Scientist: Which surface of Dictyostelium discoideum Expansin-like protein 3 does this 68-residue minibinder cover?

The target is its Expansin-like EG45 domain: AGNCGFEKLNGPLGPGNYMIAALGSKLYQNGAQCGQCFKISNSKNASVTVMATDSCHDAGYCQRDNHFDLSPAAFSILGPQSQGVLDGLSYVKVPCEVSGN

The binder starts as: NGRPVKSREYRYPYDEGEAEVYIYEFPDGSLLVLVEIPLRGVTKVYMVRAENDEDAERKVERIVREAQ

Folding the sequences together gives this model.
Amino acid sequence: AGNCGFEKLNGPLGPGNYMIAALGSKLYQNGAQCGQCFKISNSKNASVTVMATDSCHDAGYCQRDNHFDLSPAAFSILGPQSQGVLDGLSYVKVPCEVSGN
Amino acid sequence: NGRPVKSREYRYPYDEGEAEVYIYEFPDGSLLVLVEIPLRGVTKVYMVRAENDEDAERKVERIVREAQ
């Protein structure tokens, strides 16, 4: 669900063509990071900018320091969906700018 | 940033239809603007921050114009 309260982005990471993410508990900061944009990069220099719209609830992965549950559109920029889990990701906070599909 | 304290939506016309615009206001008064433009069988989606309603209107106009 969309714990940040952006009702249009309600459901499993919102509509499929939005570049959005659910944040792990440590990044989420009880909603303080809602609406914050992050540029996420992999080890092959691919990157995607996502907006935080939700919090991640799972006890394992969501408790890690820098966990992002990426929307399918954002995930596909960083690697094939068949990997299931992407390793070697880094991020920086960035201003939110116009984002298209 | 934070959870929004207000929200609204409206439609914005263009030659081939209407864009759907969703606006969320943060506690500091700044806005998140979502624009969905159904065009030629594809819906383009945009997310942008705006300082206030006037800034949001200007950005919506630009987004709709440039998406076409």

Colleague: It covers mostly loops, with a few strand residues. The binder's sheet lies across the target's Phe6, Leu9, Tyr18, Ile20 and Met51, a largely hydrophobic patch. Its fourth strand runs beside the target's Cys96 to Asn101, and its N-terminal loop reaches the target's Cys34 and Gln36. All structures and binding effects here are computed, and none has been tested experimentally.

Scientist: What does the first step, M47T in the fourth strand, do?

Colleague: It ranks lower than the start. The binder's Met47 rests against the target's Tyr18, Met19, Ile20 and Met51. Short, polar threonine probably covers that patch poorly, though the variant cannot be placed reliably.

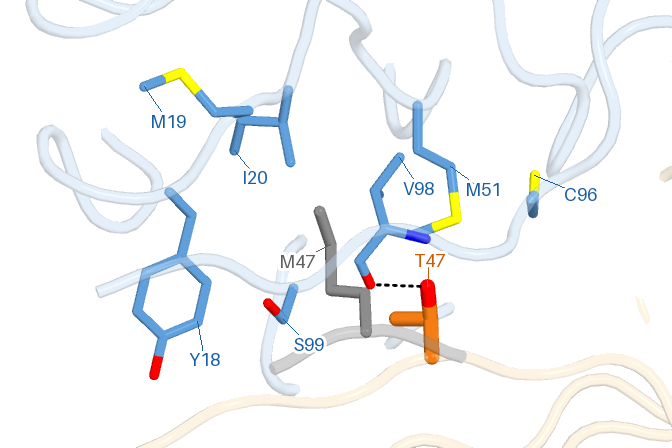
M47T near target Tyr18, Ile20 and Met51, with the old side chain gray, the new one orange and target residues blue. Dashes in these pictures mark polar contacts in a single prediction; the description keeps to bonds found in a majority of the models.

Scientist: And N1M, at the binder's tip?

Colleague: That also ranks below the start. Asparagine hydrogen-bonds to the target's Gln36, and methionine lacks its amide. That may matter, but the new binding geometry is uncertain.

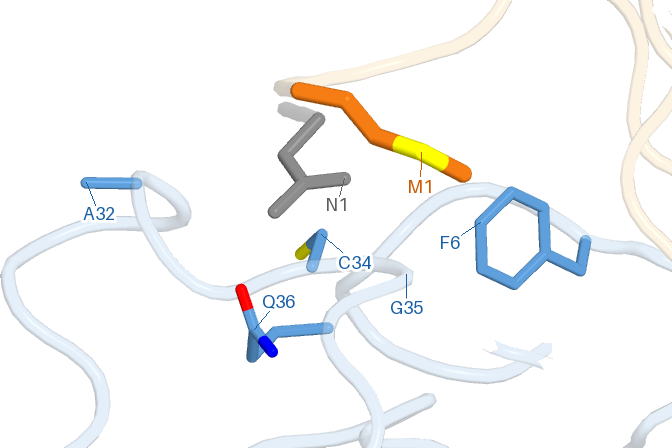
N1M beside target Cys34, Gly35 and Gln36.

Scientist: What about P4I, in the same loop?

Colleague: The design ranks lower. Proline sits against the target's Gly5 and Phe6, and its ring may steady the loop. No dependable model shows what isoleucine does instead.

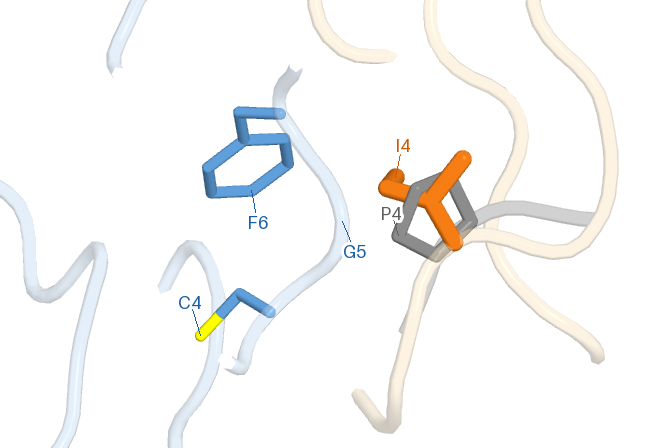
P4I with target Cys4, Gly5 and Phe6.

Scientist: How does V45Y+M47A fare in the fourth strand?

Colleague: Lower than the start, with no trustworthy placement. The binder's Val45 originally touches the target's Asn17 and Tyr18. Removing methionine's hydrophobic bulk nearby is a plausible cost, but the substitutions aren't separated.

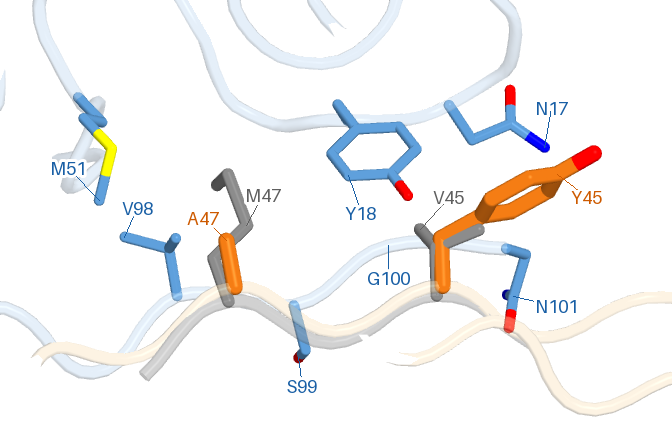
V45Y+M47A near target Asn17, Tyr18 and Met51.

Scientist: And R3K+M47A+R49F?

Colleague: This ranks lower too. Besides trimming methionine, it replaces the binder's Arg3, which hydrogen-bonds to the target's Asn3 backbone and Tyr28, and the binder's Arg49, which bonds to the target's Gly35 backbone. The resulting complex is too uncertain to assign blame.

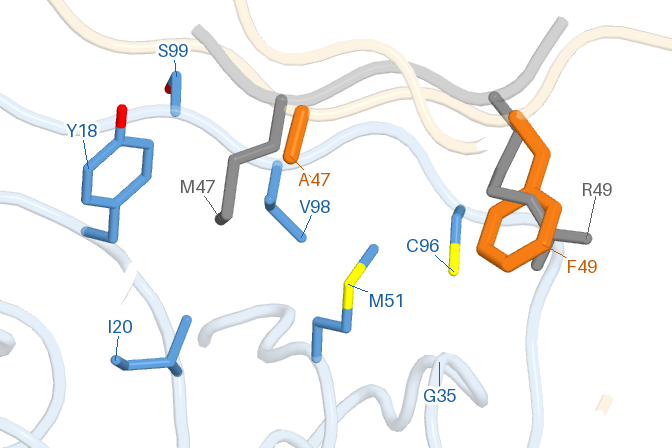
M47A+R49F near target Gly35, Met51 and Cys96.

Scientist: What happens with Y22E+F26T+M47I?

Colleague: It ranks lower, so the start remains the best design so far. In the binder's second strand, Tyr22 and Phe26 meet the target's Lys8 and Phe6, respectively. Smaller polar replacements may sacrifice packing, although their contacts are unresolved.

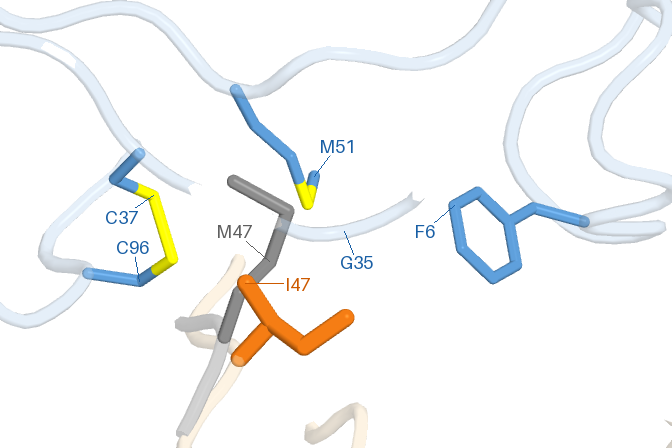
M47I near target Phe6, Met51 and Cys96, with the old binder overlaid on the new pose.

Scientist: What about V45E alone?

Colleague: It ranks higher and carries forward. Glutamate keeps valine's contact with the target's Tyr18, reaches its Gly16 and hydrogen-bonds to its Asn17 backbone. This loop edge seems to accommodate a polar group.

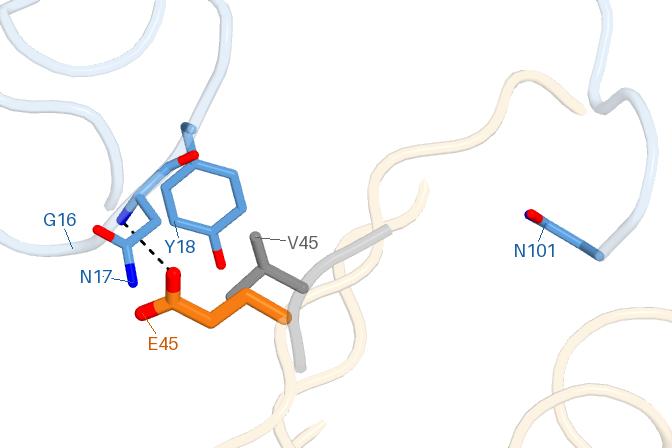
V45E beside target Gly16, Asn17 and Tyr18.

Scientist: From there, what does E9K+E45Y+M47F do?

Colleague: The combination ranks higher and becomes the best design so far. The binder's Phe47 retains the target's Tyr18, Ile20 and Met51 and adds its Leu9 and Val98, suggesting that the ring fills this patch better. Tyrosine trades the bond to the target's Asn17 for one to its Met19 backbone. Binder positions 45 and 47 also form backbone hydrogen bonds with the target's Gly100 and Val98, as paired strands do. The binder's Lys9, in the first strand, only grazes the target's Glu7. No substitution earns the credit alone.

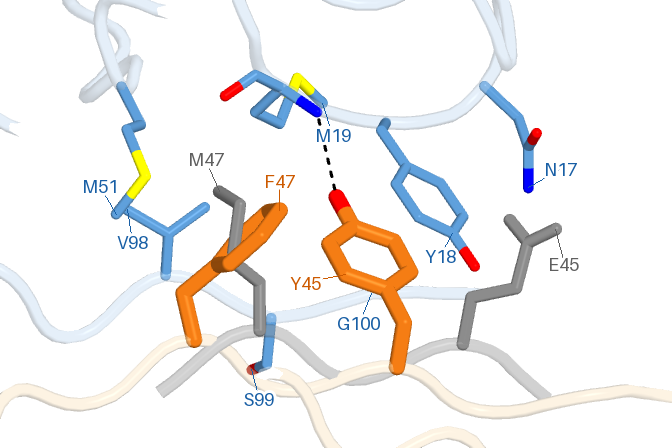
E45Y+M47F among target Tyr18, Met19, Met51, Val98 and Gly100.

Scientist: How about G2L in the N-terminal loop?

Colleague: It ranks far lower. Glycine makes backbone hydrogen bonds with the target's Gly31 and Ala32, whereas leucine merely brushes them. The binder's Arg3 also loses the target's Asn3 and Cys4. A bulky side chain probably disturbs this close approach.

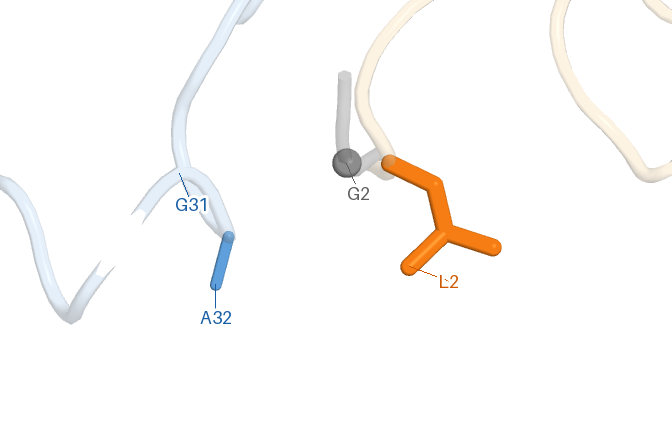
G2L beside target Gly31 and Ala32.

Scientist: And N1M+G2L+P4L together?

Colleague: Again, far lower. The backbone bonds of binder positions 1 and 2 shift from the target's Gly31 and Ala32 to its Asn30, while the binder's Leu4 keeps proline's contact with target Phe6. The loop apparently settles into a less favorable arrangement.

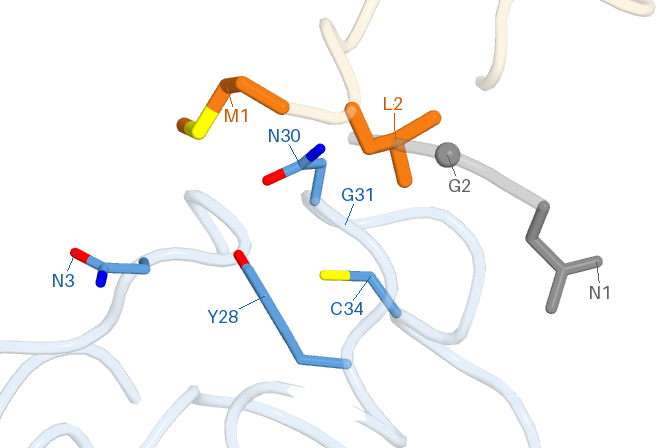
N1M+G2L near target Asn30, Gly31 and Cys34, with the old binder overlaid on the new pose.

Scientist: What comes of Y24W+I37V, in the second and third strands?

Colleague: The ranking is essentially unchanged, and neither is kept. Tryptophan still meets the target's Phe6, but exchanges tyrosine's contact and hydrogen bond with target Glu7 for contact with its Lys8, perhaps an even trade. Binder position 37 has no persistent contact either way.

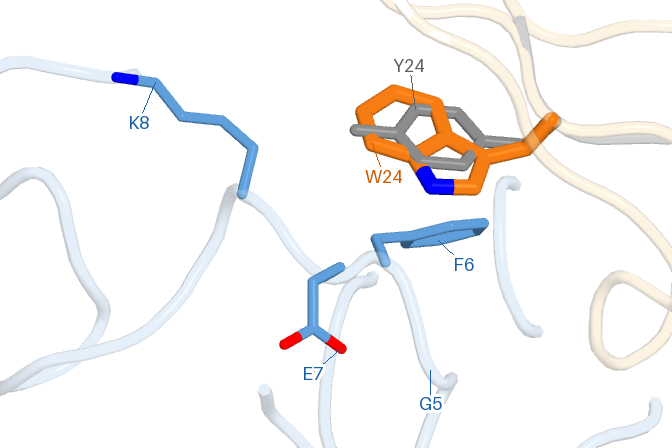
Y24W near target Phe6, Glu7 and Lys8.

Scientist: What about R3K+Y45E+F47A?

Colleague: That ranks far below the best design so far. Alanine makes a backbone bond with the target's Ser99 but gives up phenylalanine's hydrophobic contacts. Glutamate regains the target's Asn17 and loses its Gly100, and lysine loses arginine's contact with target Cys4. Since glutamate helped earlier, the missing phenylalanine is a likelier cause, though it isn't isolated.

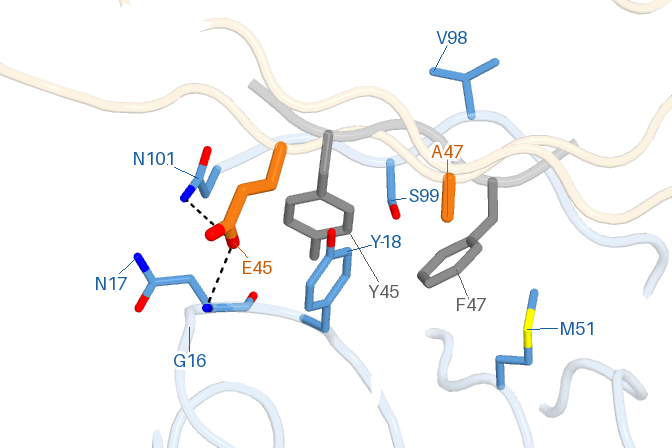
Y45E+F47A near target Asn17, Tyr18, Met51 and Ser99.

Scientist: And F47P by itself?

Colleague: The design ranks far lower. Of phenylalanine's partners, proline retains only the target's Met51, and it has no backbone NH to donate to target Val98. Lost packing and lost strand pairing probably both contribute.

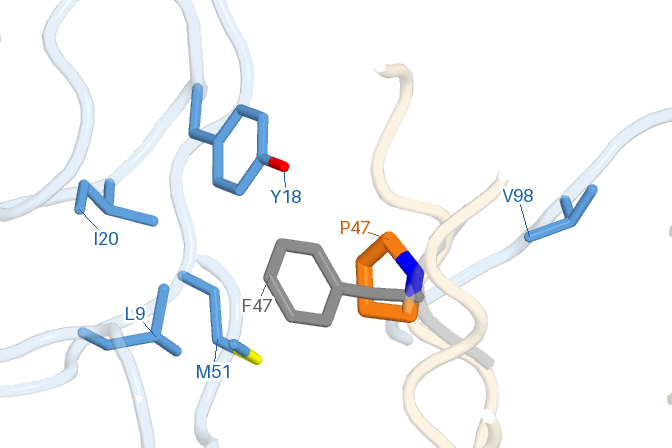
F47P among target Leu9, Tyr18, Ile20, Met51 and Val98.

Scientist: How does Y45L+F47M compare?

Colleague: Far lower as well. The backbone bonds to the target's Gly100 and Val98 survive, but leucine loses the bond to its Met19, and methionine misses its Leu9, Tyr18, Ile20 and Met51. Backbone pairing alone appears insufficient.

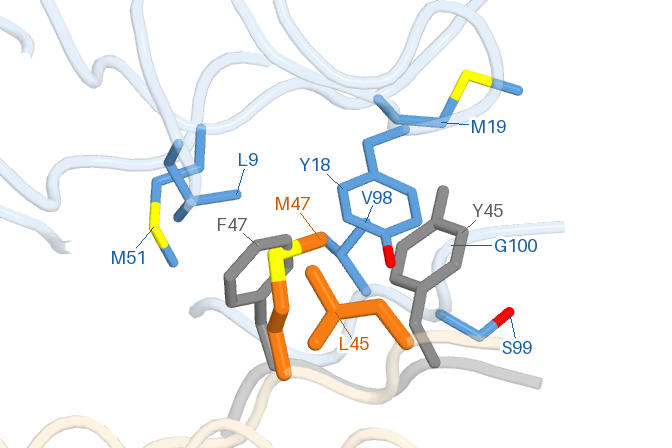
Y45L+F47M near target Leu9, Tyr18, Met51 and Val98.

Scientist: What does Y24W+R49Q give?

Colleague: It ranks higher, and both substitutions carry forward. Where arginine simply touches the target's Cys96, glutamine adds a backbone hydrogen bond, extending the fourth strand's pairing. Tryptophan keeps the target's Phe6 and loses its Glu7. The earlier neutral result with tryptophan points toward glutamine, but that is an inference.

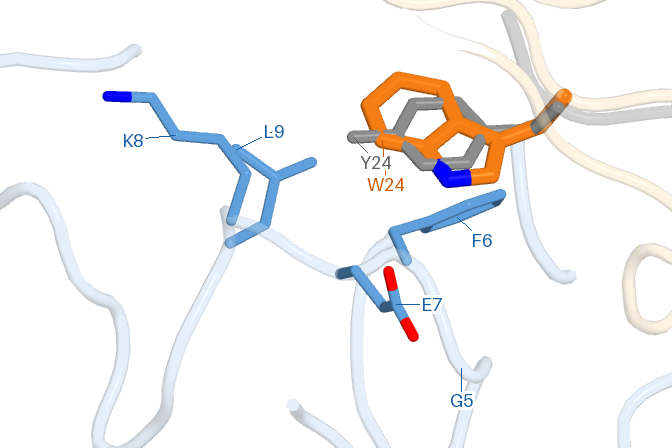
Y24W beside target Phe6, Glu7 and Leu9.

Scientist: And W24E+Y46L?

Colleague: This step ranks far lower, and the binder's placement becomes unclear. Its Trp24 and Tyr46 lie against the target's Phe6 and Ser99, respectively, before the change. A charge beside that phenylalanine could be costly, but either substitution may be responsible.

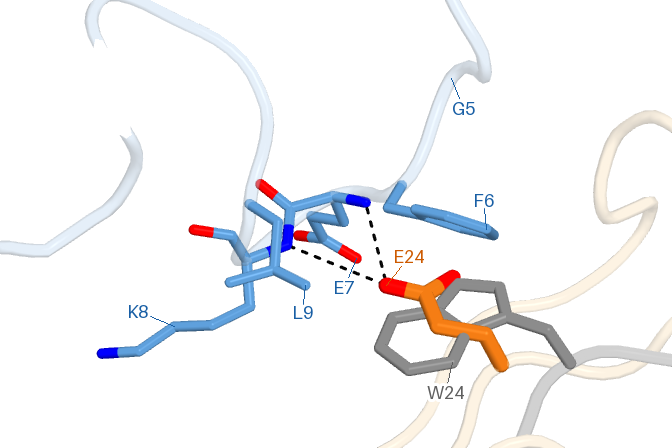
W24E near target Phe6, Glu7 and Lys8.

Scientist: What about Y45A?

Colleague: It ranks slightly higher and is kept. Alanine loses the bond to the target's Met19, yet still touches its Tyr18, pairs with its Gly100 and adds a backbone bond to its Asn101. Elsewhere, the binder's Trp24 gains target Leu9. The tyrosine ring seems dispensable here.

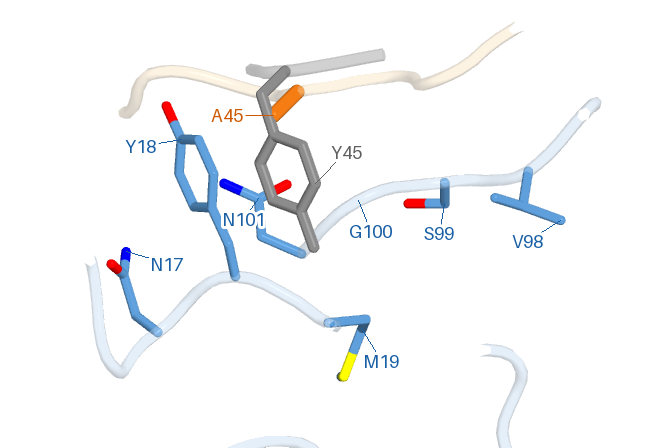
Y45A beside target Tyr18, Gly100 and Asn101.

Scientist: Which design is best overall?

Colleague: The one carrying E9K+Y24W+V45A+M47F+R49Q, which ranks far higher than the start and has a confidently predicted interface: NGRPVKSRKYRYPYDEGEAEVYIWEFPDGSLLVLVEIPLRGVTKAYFVQAENDEDAERKVERIVREAQ

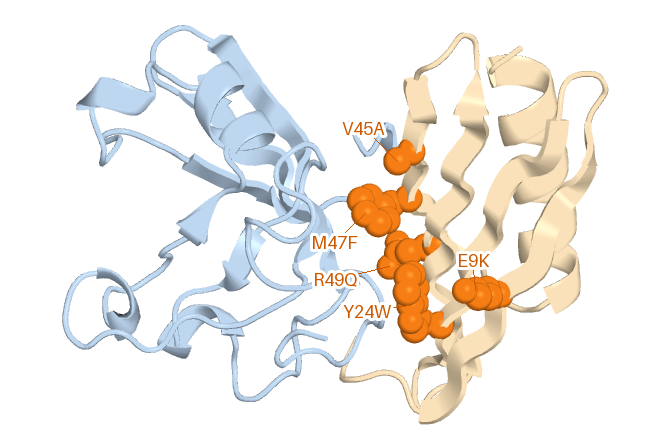
The final complex, with the target pale blue, the binder pale orange and side chains that differ from the start as orange spheres.

Scientist: So what does this target want from a binder?

Colleague: The predictions favor a strand whose backbone, at binder positions 45, 47 and 49, pairs with the target's Gly100, Val98 and Cys96. Alanine suffices at 45 and glutamine suits 49, while phenylalanine at 47 reaches the target's Leu9, Ile20 and Met51. Tyrosine or tryptophan at binder position 24 covers target Phe6. The binder's Glu36 forms a salt bridge with target Lys8, though no step tests its value.

They also favor keeping the binder's Asn1, Gly2 and Pro4, for a loop that fits closely against the target's backbone. Avoid bulk at binder position 2, small residues or proline at 47 and, less certainly, a negative charge at 24.